Interviewer: The target is large ribosomal subunit protein bL21, from the Terrabacteria group: MFAIIETGGKQILVKEGQTIFIEKIEGQEGSTVKFDKVLLVGEKIGKPYLEKAYVEGVIQKQGKSKKIIVYRHNAKSTHKRKLGHRQPYTRVEVKKIVG

The starting binder is an antibody Fv, numbered sequentially along each chain: VH: DVQLQESGPSLVKPSQTLSLTCSVTGDPLGIIFWSWIRKFPGNRLEYMGYVNFNGDASYNPSLKSRISITRDTSKNQYYLDLNSVTTEDTATYYCANLIRGYWGQGTLVTVSA VL: DIVLTQSPATLSVTPGNSVSLSCRASQSFNLIFHWYQQKSHESPRLLIKFDSRRSSGIPSRFSGSGSGTDFTLSINSVETEDFGMYFCQQLDLPENTFGGGTKLEIK

Predicted complex (target, then binder):
Amino acid sequence: MFAIIETGGKQILVKEGQTIFIEKIEGQEGSTVKFDKVLLVGEKIGKPYLEKAYVEGVIQKQGKSKKIIVYRHNAKSTHKRKLGHRQPYTRVEVKKIVG
Amino acid sequence: DVQLQESGPSLVKPSQTLSLTCSVTGDPLGIIFWSWIRKFPGNRLEYMGYVNFNGDASYNPSLKSRISITRDTSKNQYYLDLNSVTTEDTATYYCANLIRGYWGQGTLVTVSA
Amino acid sequence: DIVLTQSPATLSVTPGNSVSLSCRASQSFNLIFHWYQQKSHESPRLLIKFDSRRSSGIPSRFSGSGSGTDFTLSINSVETEDFGMYFCQQLDLPENTFGGGTKLEIK
């Protein structure tokens, strides 16, 4: 069973047991978080939100993304582009989808 | 049930803007992800983009400079504008909700001088 | 970008035989994966939603399976109305991708 949630202005597909990387939210590592902006659960679709639905997770890490090196997919013509930007993120394990 | 229906011109001249309307019945546009897709001669499907429940749009990068997808919730319609068309834009155009798998009947648009 | 590669491009079959159609993703993605049938002069018809669930009204001879990067549409005992194009489609927000299609034709 899966759901689509909205967090950080983005829509994210989630499944129970999945680890997701989202825009930073407040909370300590190990704490429970609840996502109540749920757009879809299984075959139920919201208009836009399913008001009785929610997704619970556990914050695993508060971090920043690593620098992104972008290169062409061609071993003979490797071209690396350095993106010197690190975005804050929260890593969450999805524990429960209710909806 | 949900029904989608495309409408618009069947013939457009090169360099003009292709404008299509999708009329939706059965669900309001307040649900997510209202898309446009086209099928070229030779049966290749190309996802073009969507407009979301809040009016935000996302586009296939290959079309981003020429495409606009908008909506009118009062009419329960959403729209495709594709600028600066060429004969390579000749295709059958579909409106669809790809999360639910709802498709319109499709409309053939020919781009010809 | 996720690429969906469908194989074979064309599959000729005698009615009554069973077939399998392949769709392979270039990388793993989240689980919105659909199979469509498109007959001549018709819009795509949703056959299998969410990788394995038959859409309403779809005969039980159609089944979907697979996970990760490899997905299969199976048709047990092909009937004459089954001939046409078959497409796979994936959604991993905000991306949408279609496979190139498999033509199922009478042998």

Where do they meet?

Designer: On target strands bearing I4, Q11, L13 and L39, and loops bearing F2, E43, I45, K47 and P48. The site is largely hydrophobic, with charges at E43 and K47. All structures and binding effects here are computed predictions, not measurements. We compare each mutant with the reference, the best design so far.

Interviewer: Take heavy F33K + light L31M. Heavy F33 rests against target Q11, while light L31 grazes target F2 and L13.

Designer: The pair is predicted to be harmful, and no reliable binding geometry emerges. Trading an aromatic ring for a flexible, charged chain may be the cost, but the two substitutions can't be separated.

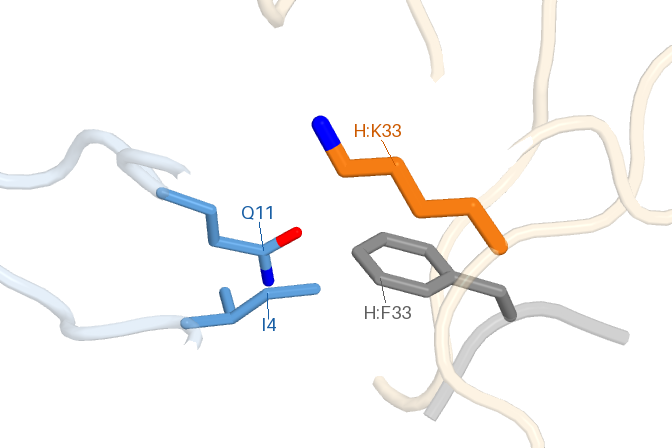
Heavy F33K near target I4 and Q11, with the old side chain gray, the new one orange and target residues blue. Each close-up shows one of several predicted models, with close polar atoms joined by dashes; the description keeps to bonds found in a majority of the models.

Interviewer: What about heavy F53L? That CDR-H2 ring lies against target L39 and P48.

Designer: It is predicted to be harmless. Leucine keeps L39 and exchanges P48 for Q11. Other contacts come and go: heavy N54 hydrogen-bonds to the backbone of target G9, while heavy I31 leaves target I45 and K47. The gains and losses probably cancel.

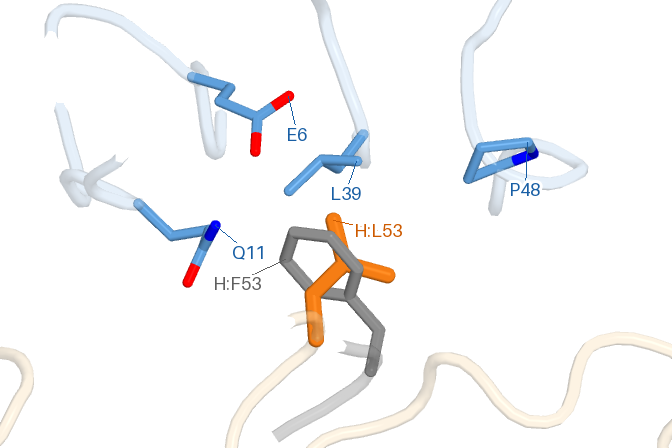
Heavy F53L with target E6, Q11, L39 and P48, the old binder overlaid on the new pose.

Interviewer: And heavy F33I + heavy I99L? The ring meets target Q11, and the CDR-H3 isoleucine brushes target I4 and L40.

Designer: The prediction is harmful, with no dependable placement of the antibody. Both positions stay hydrophobic, so shape may matter at one or both.

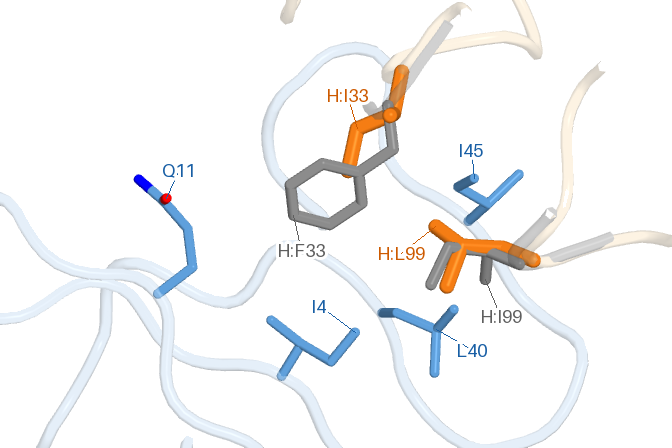
Heavy I99L and heavy F33I overlaid on the earlier pose, with target I4, Q11, L40 and I45.

Interviewer: In heavy N52H + light L31V, both old residues make only glancing contact, the asparagine with target Q11 and the leucine with target F2 and L13.

Designer: Together they are predicted to be harmful, leaving the pose uncertain. Such faint contacts don't explain that, although histidine could be too bulky beside Q11.

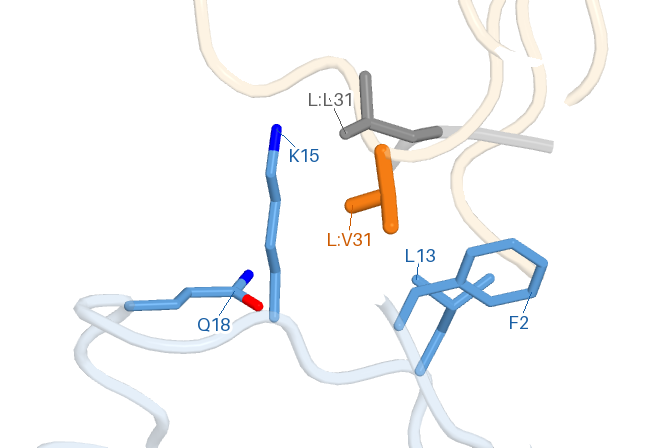
Light L31V with target F2, L13, K15 and Q18.

Interviewer: Heavy G30D puts an acid where glycine skims target K47 and P48. What happens?

Designer: It comes out harmless in the prediction. Aspartate only grazes P48 and forms no salt bridge with K47, so the charge apparently goes unused.

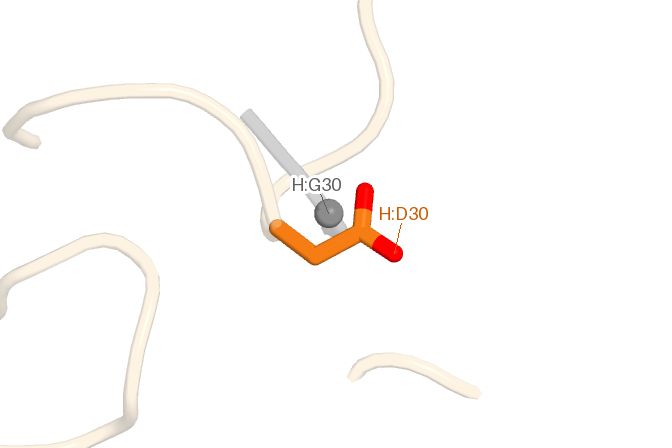
Heavy G30D, with no target residue close enough to draw.

Interviewer: How about heavy D27N + heavy N52E? The aspartate forms a salt bridge with target K47, and the asparagine just reaches target Q11.

Designer: That is predicted to be very harmful, and the complex has no trustworthy pose. It removes one charge and adds another near Q11. Both harmful mutants involving heavy N52 make it larger, which casts suspicion there without proving anything.

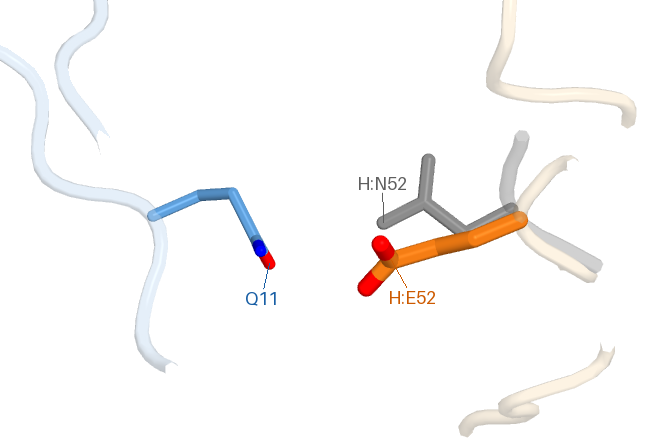
Heavy N52E overlaid on the earlier pose, with target Q11.

Interviewer: Then heavy D27Y + light F50Y, changing that same aspartate and the CDR-L2 ring lying on target F2?

Designer: Harmless, by prediction. The pose shifts, and heavy Y27 settles against target I45. Light Y50 keeps F2 and adds packing and a hydrogen bond with target E43. The bridge to K47 therefore seems dispensable, at least with these new contacts present.

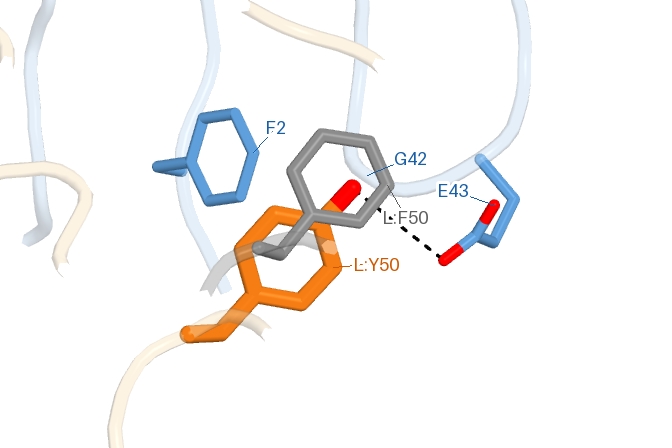
Light F50Y with target F2, G42 and E43.

Interviewer: Consider heavy I31L + light L93P. The isoleucine touches target I45 and K47, and the CDR-L3 leucine touches target I4 and Q11.

Designer: This mutant is predicted to be harmful and yields no convincing pose. Proline shortens the side chain and constrains the backbone, so I suspect the light substitution, though it isn't isolated.

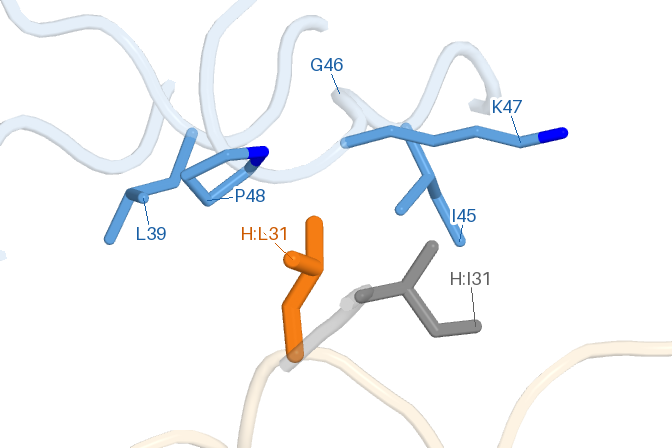
Heavy I31L with target L39, I45, G46, K47 and P48.

Interviewer: Heavy F33E + light F50V replaces the rings on target Q11 and F2, respectively. How does it fare?

Designer: It is expected to be harmful, with no well-defined complex. Valine offers F2 less surface than a ring does. Also, all three mutants lacking heavy F33 lose ground, suggesting that ring matters, although each carries a second substitution.

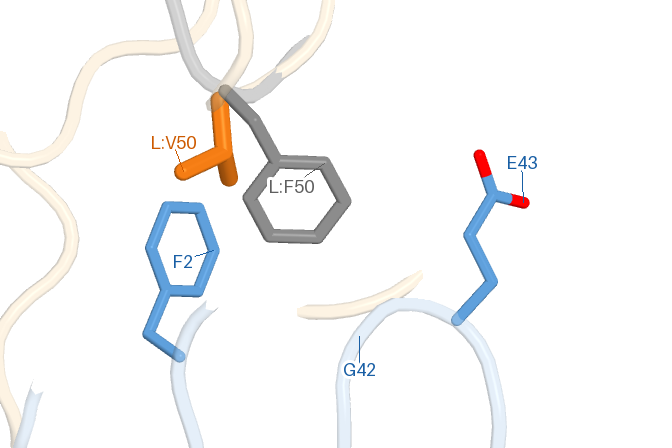
Light F50V overlaid on the earlier pose, with target F2, G42 and E43.

Interviewer: What of heavy P28F + light L31S? Proline sits against target K47, and the leucine is at the fringe of target F2 and L13.

Designer: The predicted effect is harmless. Neither new residue holds a consistent target contact. Heavy I31 loses target K47, while light N30 picks up target Q18. Both substituted positions look peripheral.

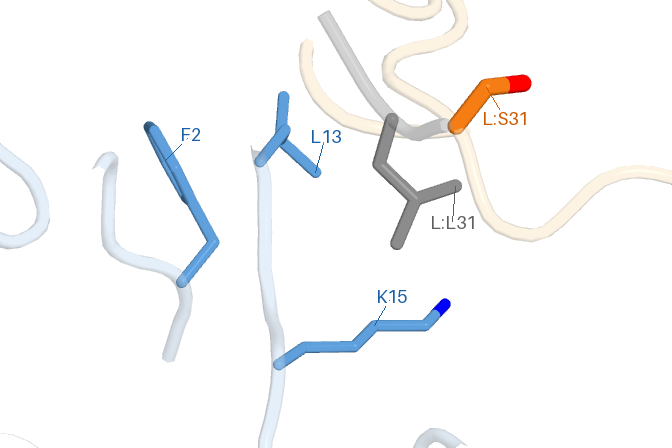
Light L31S with target F2, L13 and K15.

Interviewer: Heavy G30H + light N30Y introduces rings where glycine brushes target K47 and P48, and asparagine brushes target L13 and Q18.

Designer: They are predicted to be harmless. Histidine now lies against K47, and tyrosine against target F2 and K15. Extra contact at the rim may simply bury too little surface to matter.

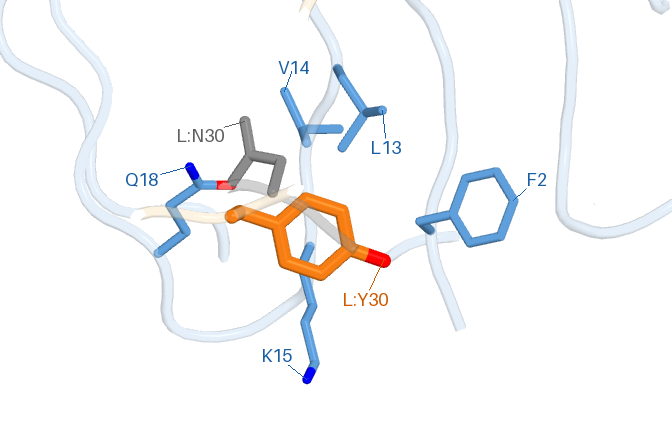
Light N30Y with target F2, L13, V14, K15 and Q18, the old binder overlaid on the new pose.

Interviewer: And light L31Y alone, replacing that loose contact with target F2 and L13?

Designer: Harmless is the prediction. Tyrosine finds no lasting partner on the target. Since both small and large residues are tolerated here, the earlier losses with light L31M and L31V more likely came from their heavy partners.

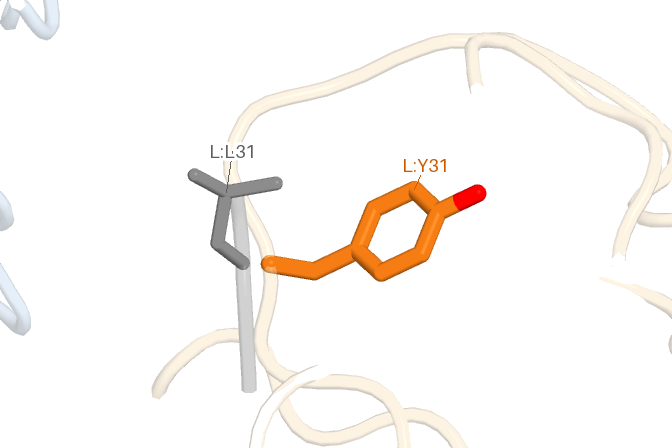
Light L31Y, the old binder overlaid on the new pose, with no target residue close enough to draw.

Interviewer: Take light R53Q + light L93Q. Arginine forms a salt bridge with target E43, and leucine sits on target I4 and Q11.

Designer: The combination is predicted to be harmful, and its pose is unresolved. Glutamine supplies neither the positive charge for E43 nor the hydrophobic surface for I4. Either loss could be responsible, and the starting design remains the reference.

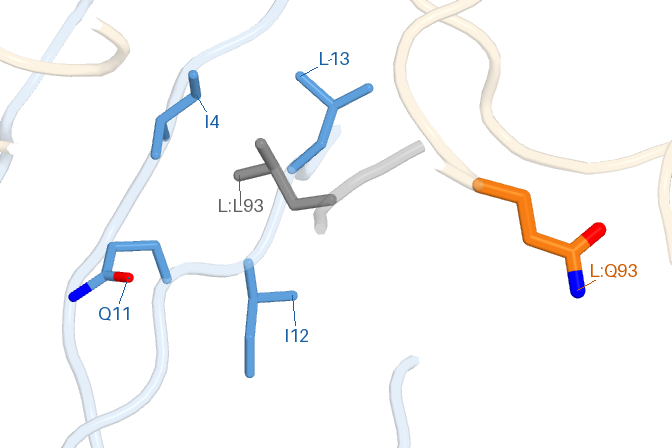
Light L93Q overlaid on the earlier pose, with target I4, Q11, I12 and L13.

Interviewer: What about heavy I32L + light N30H? The CDR-H1 isoleucine contacts target L39 and I45, and the asparagine skims target L13 and Q18.

Designer: This is predicted to be helpful, and both substitutions enter the reference. The pose shifts, with heavy L32 adding target P48 and light H30 making no consistent contact. Heavy L29 gains target K47, light I32 gains target F2, and heavy I31 comes away from the target. Leucine branches farther from the backbone and may fit this hydrophobic patch better, but the credit belongs to the pair.

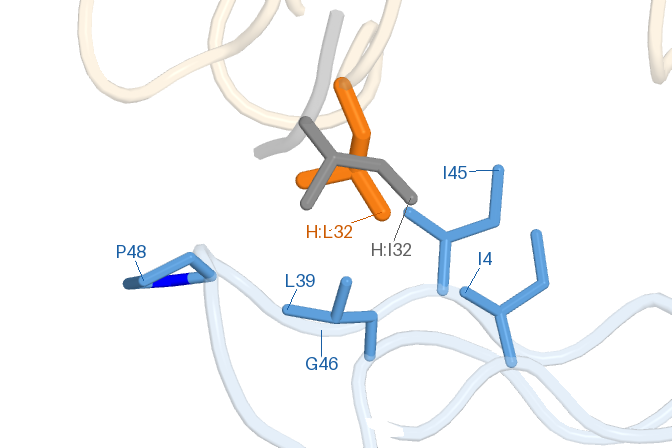
Heavy I32L with target I4, L39, I45, G46 and P48.

Interviewer: Then heavy I31R, where the isoleucine now has no stable target contact?

Designer: On its own it is predicted to be helpful, so it joins the reference. Arginine lies along target I45 and K47, despite sharing the lysine's charge. Heavy L32 trades target L39 for L40, and heavy D27 and L29 both let go of K47. The long side chain probably restores packing on this loop, enough to outweigh the repulsion and the lost salt bridge.

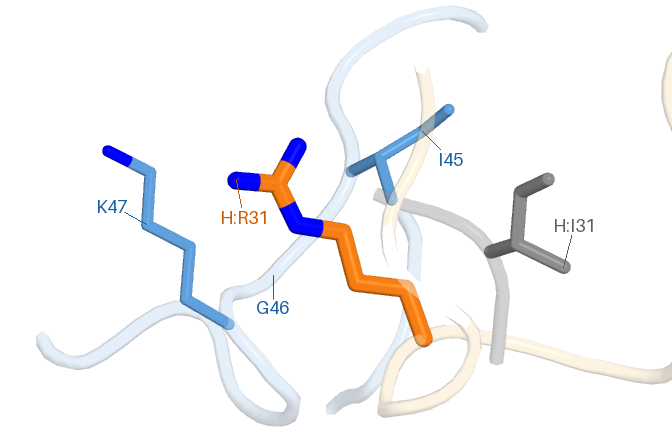
Heavy I31R with target I45, G46 and K47.

Interviewer: How does heavy F53Y + light L31A do? The ring now meets target Q11, L39 and P48, while the leucine grazes target L13 and K15.

Designer: The prediction is helpful, and both are carried forward. Tyrosine keeps the ring's contacts, adds target Y49, and hydrogen-bonds to target E6 and Q11, while heavy N52 gives up a hydrogen bond to Q11. Light A31 only brushes target F2. Leucine at heavy 53 was neutral and light 31 is tolerant, so the new hydroxyl is the likely cause, though it isn't tested alone.

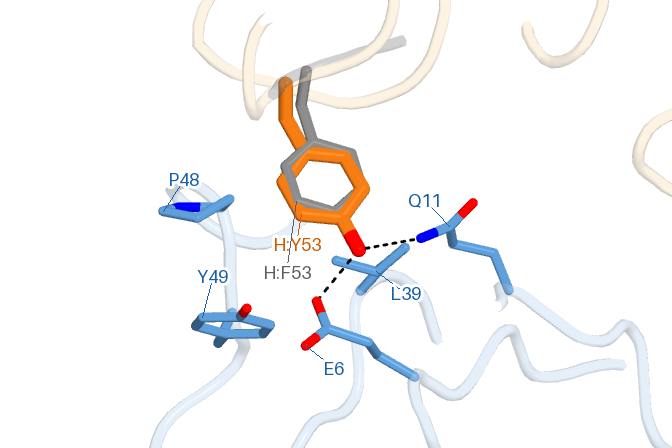
Heavy F53Y with target E6, Q11, L39, P48 and Y49.

Interviewer: And light F29V + light R53K? The phenylalanine has no regular target contact, and the arginine pairs with target E43.

Designer: They are predicted to be harmless, so the reference stands. Valine also stays off the target, and lysine preserves the salt bridge, though light H30 loses a contact it has by now with target Q18. Either positive side chain seems to satisfy E43.

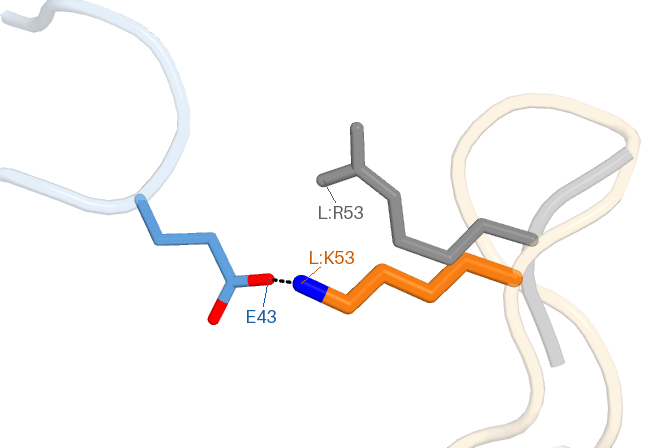
Light R53K with target E43.

Interviewer: Which design is best overall?

Designer: The one carrying heavy I31R + heavy I32L + heavy F53Y + light N30H + light L31A. It is predicted to be far better than the start, with a confidently modelled interface.

Its sequence is: VH: DVQLQESGPSLVKPSQTLSLTCSVTGDPLGRLFWSWIRKFPGNRLEYMGYVNYNGDASYNPSLKSRISITRDTSKNQYYLDLNSVTTEDTATYYCANLIRGYWGQGTLVTVSA VL: DIVLTQSPATLSVTPGNSVSLSCRASQSFHAIFHWYQQKSHESPRLLIKFDSRRSSGIPSRFSGSGSGTDFTLSINSVETEDFGMYFCQQLDLPENTFGGGTKLEIK

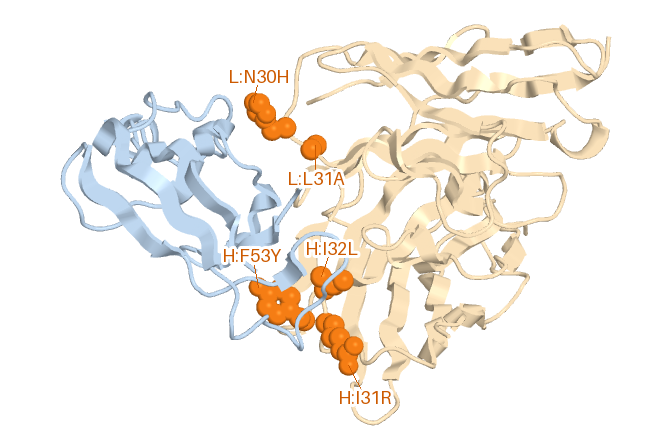
The final complex, with the target pale blue, the binder pale orange and side chains that differ from the start as orange spheres.

Interviewer: What does this target want from a binder?

Designer: The predictions favor hydrophobic coverage with a few well-placed polar groups. On the heavy chain, that means a long arginine at 31 along target I45, G46 and K47, leucine at 32 on target L40 and I45, and phenylalanine at 33 on target Q11 and L39. Tyrosine at heavy 53 combines packing with hydrogen bonds to target E6 and Q11. Heavy I99 and R100 cover target I4 and I45, respectively.

On the light chain, they favor an aromatic ring at 50 against target F2, hydrophobic I32 against target F2 and L13, and leucine at 93 against target I4, Q11 and L13. Light K49 and a positive residue at light 53 pair with target E43.

They argue against removing the rings at heavy 33 or light 50, enlarging heavy N52, replacing light L93 with proline or glutamine, or neutralizing light 53, though all those warnings come from double substitutions. Adding bulk at heavy 28, heavy 30 or light 31 brings no predicted gain, and a salt bridge to target K47 appears optional.